# Side-chain substitutions in a minibinder against a helix-turn-helix regulator

The target was a helix-turn-helix transcriptional regulator, possibly a single domain of it.

Target sequence: MATRSIEIGPAGIQAARNIERLRLLRGLSQRGLAERCTALGRPMTNIALSRTERARRRCDVDDLVAIASALGVSPISLLTTWAAPRG

Starting binder sequence: SDDDDAADDDDDDAAEELLAAMIAGITPEIIEKYRAEFEAAYRERRAEVEAIEDPEERESYLEMMEMFQEYSDENPEKYAAYFNKGAELRAQQ

Here is the predicted structure of the unmutated complex.
Amino acid sequence: MATRSIEIGPAGIQAARNIERLRLLRGLSQRGLAERCTALGRPMTNIALSRTERARRRCDVDDLVAIASALGVSPISLLTTWAAPRG
Amino acid sequence: SDDDDAADDDDDDAAEELLAAMIAGITPEIIEKYRAEFEAAYRERRAEVEAIEDPEERESYLEMMEMFQEYSDENPEKYAAYFNKGAELRAQQ
Repeated sequence: MATRSIEIGPAGIQAARNIERLRLLRGLSQRGLAERCTALGRPMTNIALSRTERARRRCDVDDLVAIASALGVSPISLLTTWAAPRG
Repeated sequence: SDDDDAADDDDDDAAEELLAAMIAGITPEIIEKYRAEFEAAYRERRAEVEAIEDPEERESYLEMMEMFQEYSDENPEKYAAYFNKGAELRAQQ
């Protein structure tokens, strides 16, 4: 139950893009974010993160929750659509 | 015998031990804190998702939101442990 894989669809693609956007907003390299995930007890490499950000691999929900925690946002925030200012 | 532990998987076991240690520090108060934060974010995002006009797109988002909610409901200690530790790591910055 708790280990279901995330299907790649509109929301999954948005999550991948938001991970990259939020990482860059925090000033983190992919290595830096991967190190935070590993420090949370979720082993992660910069290569795996690169594939995740490009929607090139499915993530377990565990992975996404750990990534959200490393970024300091709710997992729900990974699903946010980009709201361009007034745009 | 204590010489039979040579077959352990190193990385998965170490990660599991770290998570278990993080969970051991979790209290009901910490669980409720992060549950409340999740539910507030969920409510806010739900309103945005309900405004999506394309029904297939809207359902894609709802499905993932429900998967996160199910995770949080079924794993309250683990969820809280991740976010509690994440806050500690970010505060060290």

All structures and binding outcomes described here were predicted from models of the target–binder complex, not measured.

## 1. M65I and F83S

Binder Met65 rested on target Ile76, and binder Phe83 lay against target Ala68, Ser69 and Pro75. Replacing both was predicted to leave binding about the same, so the starting sequence remained the working design. Ile65 reached target Leu79, while Ser83 made no lasting contact. The ring at position 83 appeared dispensable, although a new backbone hydrogen bond from binder Gly86 to target Ser69 may have offset its loss.

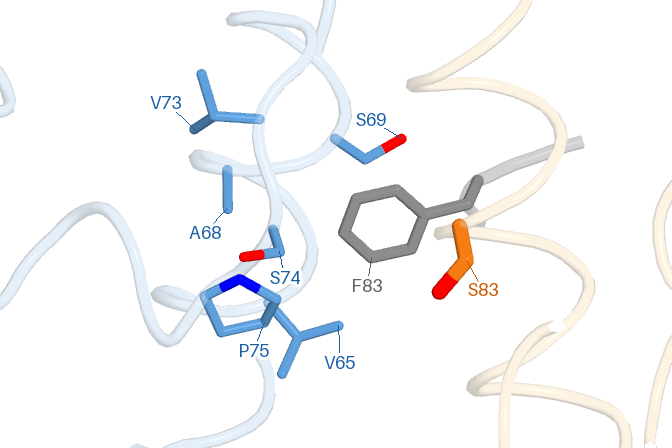
F83S near target Ala68, Ser69 and Pro75, with the old side chain in gray, the new one in orange and target residues in blue. Dashes in these pictures mark polar contacts in a single prediction; some don't hold up in repeat predictions, and the text doesn't count them.

## 2. A41F and L89A

Binder Ala41 touched target Ile76, and binder Leu89 covered target Ala39 and Leu40. These substitutions were expected to hurt severely and were discarded. No reliable complex emerged. A phenyl ring may have crowded the space that held a methyl group, or alanine may have left the Leu40 patch uncovered.

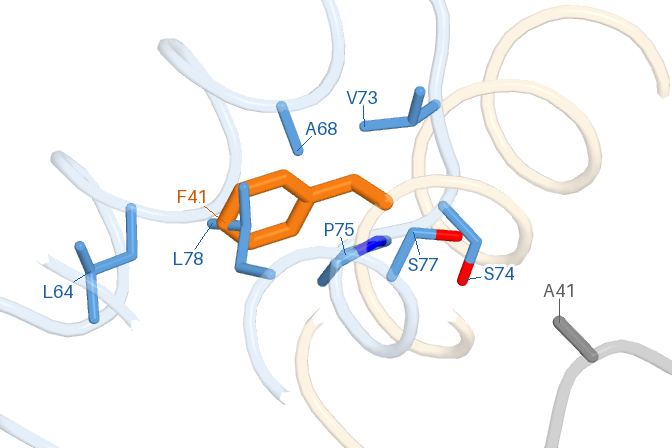
A41F overlaid on the working design's pose, near target Ser74, Pro75 and Ser77.

## 3. Y42W and E74W

In the binder's second helix, Tyr42 leaned on target Ile76; in its third, Glu74 only grazed target Met1. With tryptophan at both sites, binding was predicted to weaken sharply, and neither was kept. The binder could not be placed with confidence. Either bulky indole might have disturbed the fit, but there were no contacts to show which.

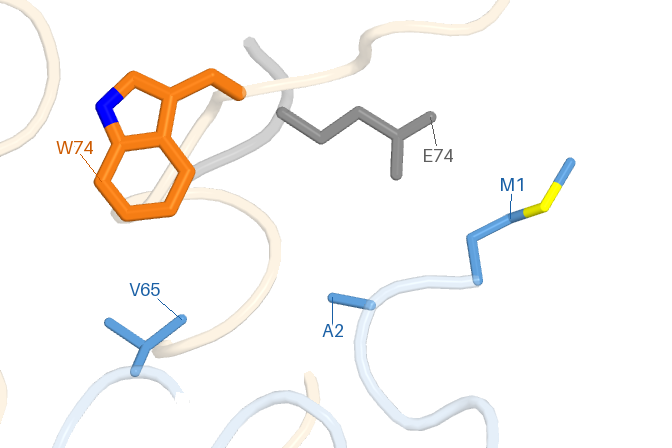
E74W superimposed on the working design's pose, with target Met1, Ala2 and Val65.

## 4. N75L and K78R

Binder Asn75, in a loop, brushed target Ala2, while binder Lys78 formed a salt bridge with target Asp62. The pair was expected to hurt greatly and was rejected. The model gave no dependable binding arrangement. Because arginine preserves the positive charge, the cause may have been its different shape or the loss of an asparagine that helped the loop turn.

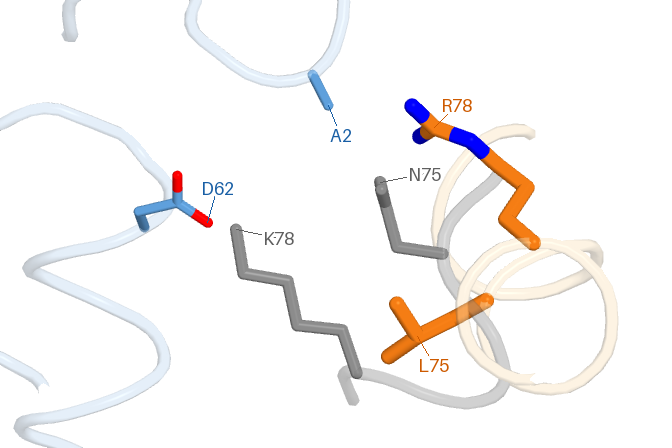
N75L and K78R laid onto the working design's pose, beside target Ala2 and Asp62.

## 5. K85M and G86K

On the binder's fourth helix, Lys85 lay against target Leu40, and Gly86 made glancing contact with target Leu40 and Ser69. This trial was predicted to weaken binding, and the working design stood. Met85 still touched Leu40, but Lys86 found no stable partner, and binder Arg90 left target Gly72. A long side chain in place of glycine may have hindered the helix's close approach.

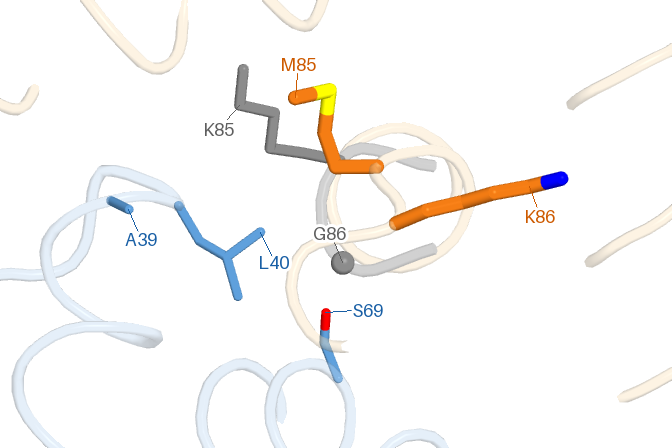
K85M and G86K with target Ala39, Leu40 and Ser69.

## 6. D5N and F83R

Binder Asp5 sat in a loop with no persistent target contact, and binder Phe83 rested on target Ala68, Ser69 and Pro75. Together the substitutions were predicted to strengthen binding, and both entered the working design. Asn5 stayed out of the interface, while Arg83 lay along target Ser69 and Val73 and hydrogen-bonded to the Val73 backbone. That bond, which neither phenylalanine nor serine had made, was the likelier source of the gain, though D5N was never tested separately.

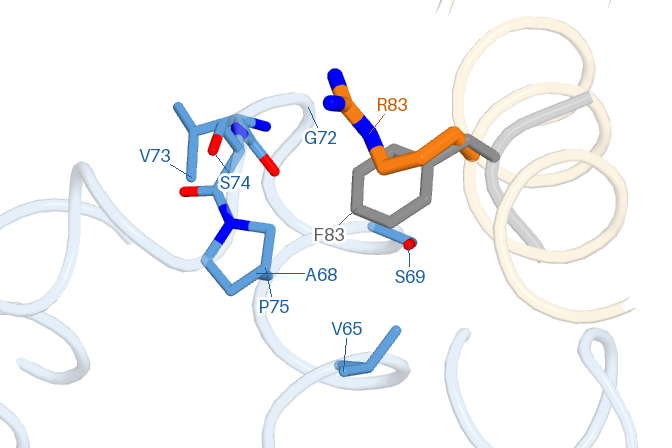
F83R among target Ser69, Gly72, Val73 and Pro75.

## 7. L89R and R90K

Near the binder's C-terminus, Leu89 touched target Leu40 and Arg90 touched target Gly72. The changes were expected to hurt and were not retained. Arg89 ended up close to target Arg36, and Lys90 close to target Arg26. Trading a hydrophobic contact for repulsion between positive charges probably accounted for the result.

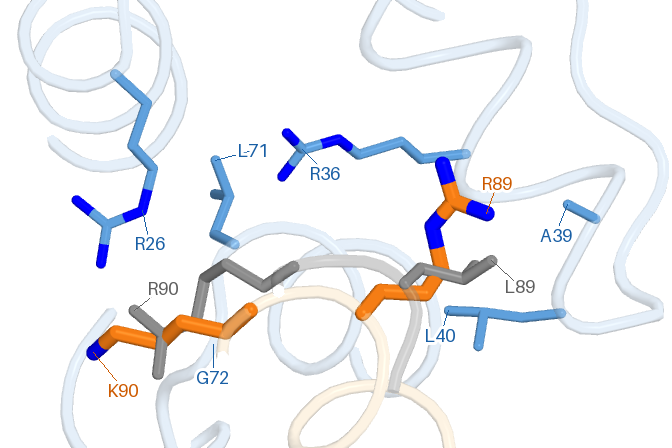
L89R and R90K with target Arg26, Arg36, Leu40 and Gly72.

## 8. A41P and Y71N

Binder Ala41 adjoined target Ile76. Binder Tyr71 spanned target Val61, Asp62 and Val65 and hydrogen-bonded to Asp62. A large loss of binding was predicted, so both substitutions were dropped. No trustworthy complex was obtained. Proline may have disrupted the second helix, and asparagine was probably too short to replace both the packing and the hydrogen bond of tyrosine.

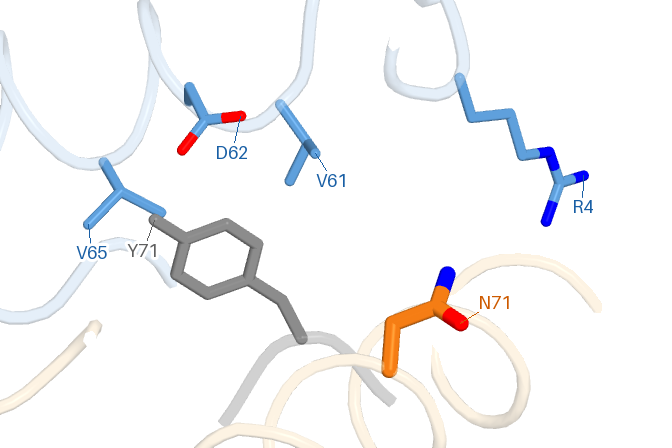
Y71N overlaid on the working design's pose, facing target Val61, Asp62 and Val65.

## 9. M22E and R45N

Binder Met22 touched target Leu40. Binder Arg45 rested on target Ile76 and hydrogen-bonded to target Thr81 and the Leu79 backbone. The substitutions were expected to make little difference and were not adopted. Glu22 disengaged from the target, and Asn45 kept only the Ile76 contact, suggesting that neither the methionine's packing nor the arginine's hydrogen bonds were essential.

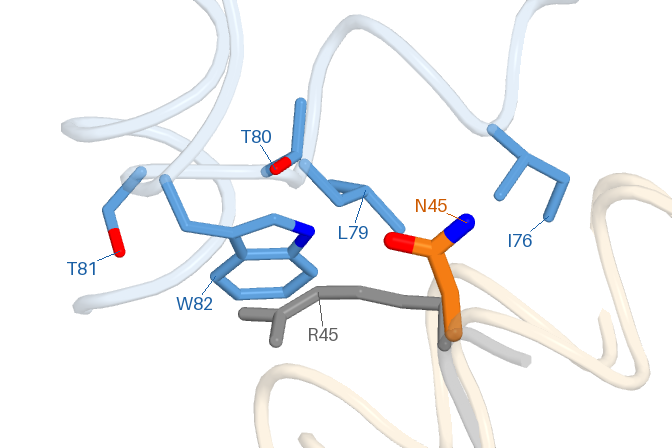
R45N beside target Ile76, Leu79 and Thr81.

## 10. F38P and E63Q

Binder Phe38 covered target Pro75 and Ile76, whereas binder Glu63 scarcely reached target Arg4. Binding was predicted to weaken substantially, and the variant was set aside. Pro38 held no stable contact, and Gln63 merely skimmed target Glu7. The binder shifted on the target, its Met65 leaving Ile76 and its first helix finding new partners. Proline was the more probable cause, since it removed a hydrophobic ring and tends to break helices.

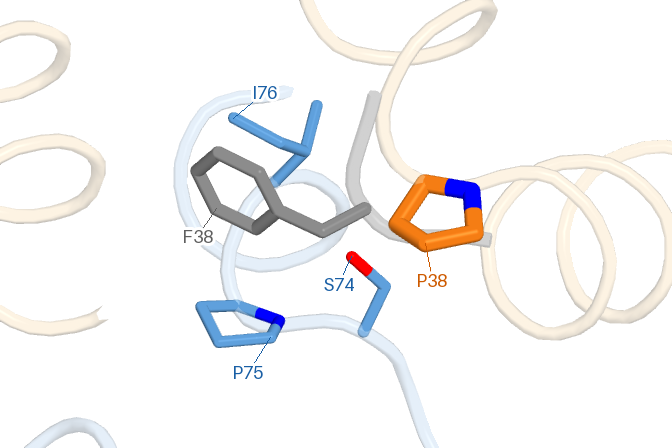
F38P near target Ser74, Pro75 and Ile76.

## 11. E57V and Y79L

Binder Glu57 touched target Pro10, and binder Tyr79 lay across target Val65 and Pro75. Predicted binding was essentially unchanged, as was the working design. Val57 retained Pro10, and the binder's new Leu79 retained Pro75 but not Val65. Aliphatic side chains seemed adequate at both sites, perhaps aided by new packing of binder Arg45 and Met65 against the target's Leu79.

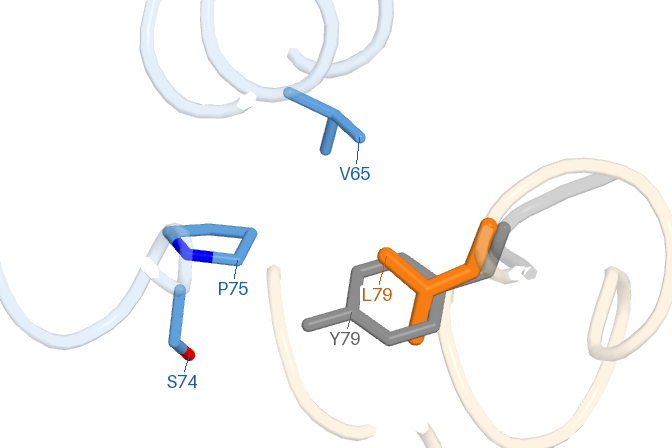
Y79L with target Val65, Ser74 and Pro75.

## 12. F68Y and Y82W

Binder Phe68 occupied a hydrophobic pocket formed by target Val61, Leu64, Val65, Pro75, Ile76 and Leu79. Binder Tyr82 lay against target Leu40, Arg42, Val65 and Ala66. These aromatic exchanges were expected to hurt badly and were not carried forward. The model could not settle on a bound position. Burying a hydroxyl in the nonpolar pocket would be costly, and tryptophan may have been too large at position 82; either could have been responsible.

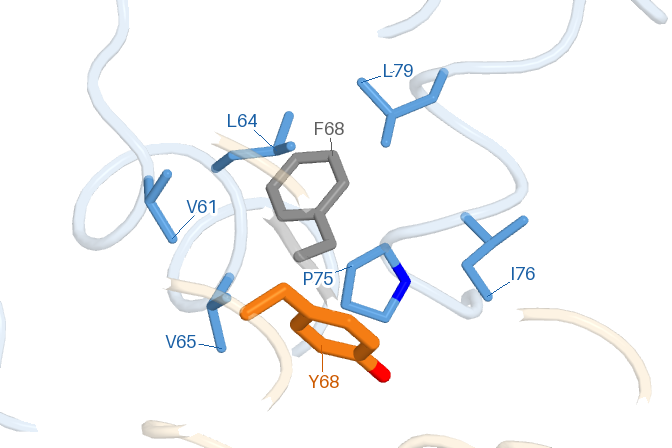
F68Y among target Val61, Leu64, Val65, Pro75, Ile76 and Leu79.

## 13. E57G and S60M

Binder Glu57 and Ser60 both touched target Pro10, and Ser60 also hydrogen-bonded to the backbone of target Ala11. The pair was predicted to weaken binding and was discarded. Gly57 lost its contact, and Met60 only brushed Ala11. Serine probably suited this site because its small hydroxyl could pair with exposed backbone at the start of a target helix. Glycine may also have loosened the binder's own helix.

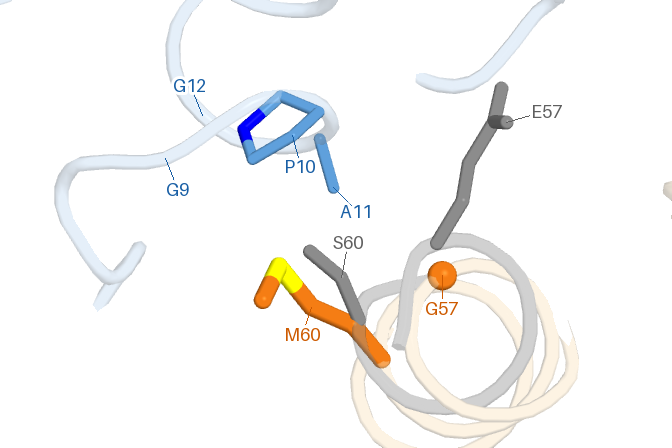
E57G and S60M beside target Gly9, Pro10, Ala11 and Gly12.

## 14. Y61F and R90L

Binder Tyr61 rested on target Pro10, Ala11, Gln14 and Leu79, and binder Arg90 on target Gly72. This trial was expected neither to help nor to hurt, and nothing was carried forward. Phe61 preserved the tyrosine's contacts, implying that the ring mattered more than the hydroxyl. Leu90 barely reached the target, so position 90 appeared to contribute little.

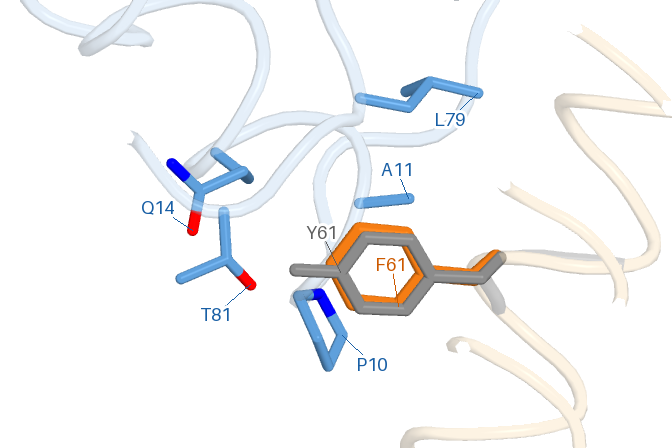
Y61F against target Pro10, Ala11, Gln14 and Leu79.

## 15. Y61W and K85G

Binder Tyr61, on its patch from target Pro10 to Leu79, was next changed along with binder Lys85, which touched target Leu40. Weaker binding was predicted, and the working design was kept. Trp61 lost Pro10, Gly85 hardly met Leu40, and binder Phe68 lost target Ile76. The larger ring may have fitted less well, while glycine removed packing and may have destabilized the fourth helix.

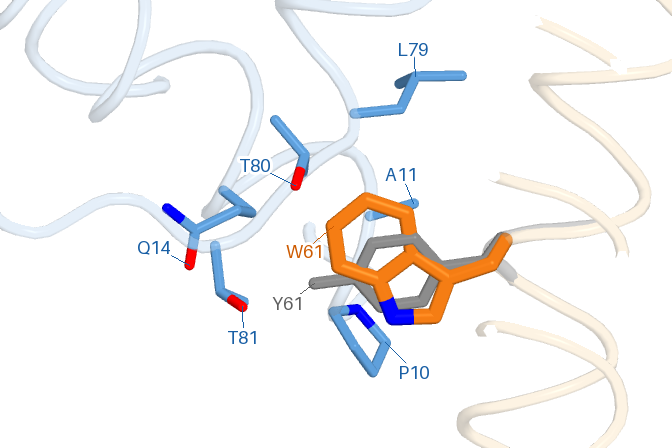
Y61W near target Pro10, Ala11, Gln14 and Leu79.

## 16. Y61M and M65Y

Binder Tyr61 was replaced again, this time with binder Met65, a neighbor of target Ile76. The combination was expected to hurt and was rejected. Met61 kept target Ala11 and Leu79 but lost Pro10 and Gln14, while Tyr65 reached both Ile76 and Leu79. Across the variants at position 61, only tyrosine and phenylalanine retained Pro10, which suggested that a six-membered ring fitted best. Crowding by Tyr65 could also have contributed.

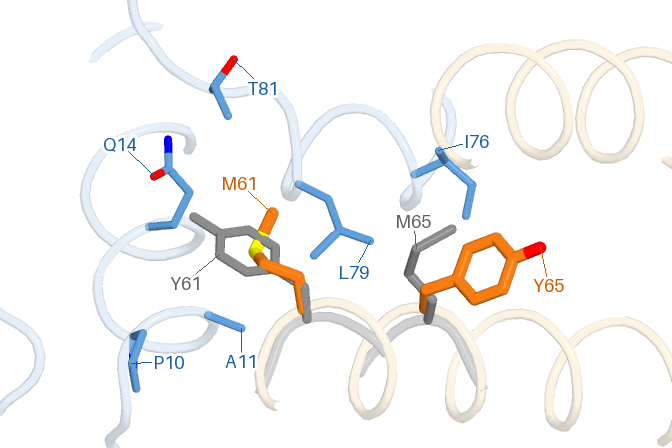
Y61M and M65Y with target Pro10, Ala11, Gln14, Ile76 and Leu79.

## 17. R45V and L89I

Binder Arg45 touched target Ile76 and hydrogen-bonded to target Thr81 and the Leu79 backbone; binder Leu89 touched target Leu40. The substitutions were expected to help, and both joined the working design. Val45 packed against Ile76 and Leu79, and Ile89 spread over target Arg36, Ala39 and Leu40. Binder Glu48 now hydrogen-bonded to the Thr81 backbone, although some packing was lost elsewhere. Branched hydrophobic side chains probably fitted these patches better, but the gain could not be assigned to either alone.

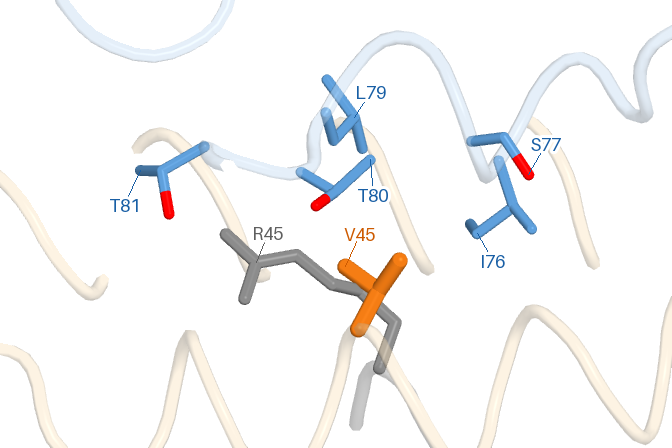
R45V beside target Ile76, Leu79 and Thr81.

## 18. E57K and M64Q

Binder Glu57 touched target Pro10, and binder Met64 lay against target Ile6, Ala11 and Leu79. Little change in binding was predicted, and the substitutions were not adopted. Lys57 and Gln64 kept the same partners. With glutamate, valine and lysine all tolerated, position 57 seemed indifferent to charge, and glutamine probably mimicked the length of methionine.

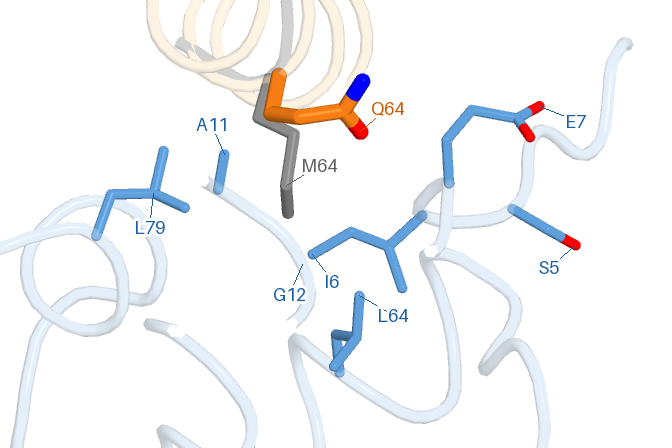
M64Q among target Ile6, Ala11 and Leu79.

## The resulting design

The best design carried D5N, R45V, F83R and L89I. It was predicted to bind far more strongly than the starting design, with a confidently modeled interface.

Final binder sequence: SDDDNAADDDDDDAAEELLAAMIAGITPEIIEKYRAEFEAAYREVRAEVEAIEDPEERESYLEMMEMFQEYSDENPEKYAAYRNKGAEIRAQQ

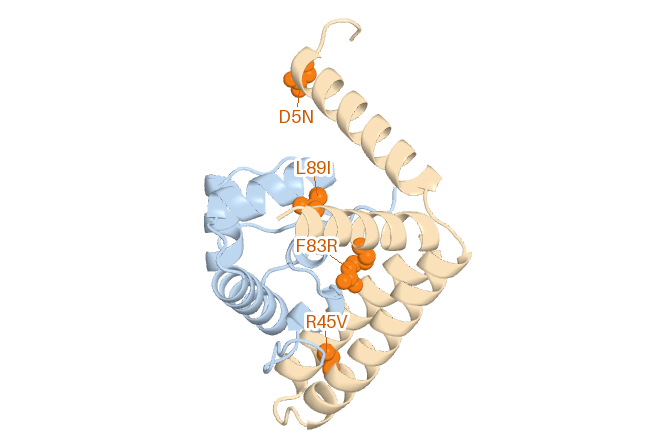
The whole final complex, with the target in pale blue, the binder in pale orange and the side chains that differ from the start as orange spheres.

## What the predictions favor for this target

Because substitutions were made in pairs, preferences at single positions are inferences. The predictions favored nonpolar coverage of the target surface around Val61, Pro75, Ile76 and Leu79. Binder Phe68 filled its center, flanked by Phe38, Tyr42 and a compact hydrophobic residue such as valine at position 45. Target Pro10 and Ala11 were best served by tyrosine or phenylalanine at binder position 61 and serine at 60. Around target Leu40, the models favored binder Tyr82, Lys85 and isoleucine at 89, with glycine left at 86.

The favored polar anchors were binder Tyr71 and Lys78 on target Asp62, and binder Arg83 on the backbone of target Val73. Binder positions 22, 57, 64, 79 and 90 tolerated some variation.

The predictions argued against proline or added glycine in the interface helices, extra bulk at binder positions 41, 42, 60, 61 and 82, a hydroxyl on the ring at 68, and a positive charge at 89, next to target Arg36.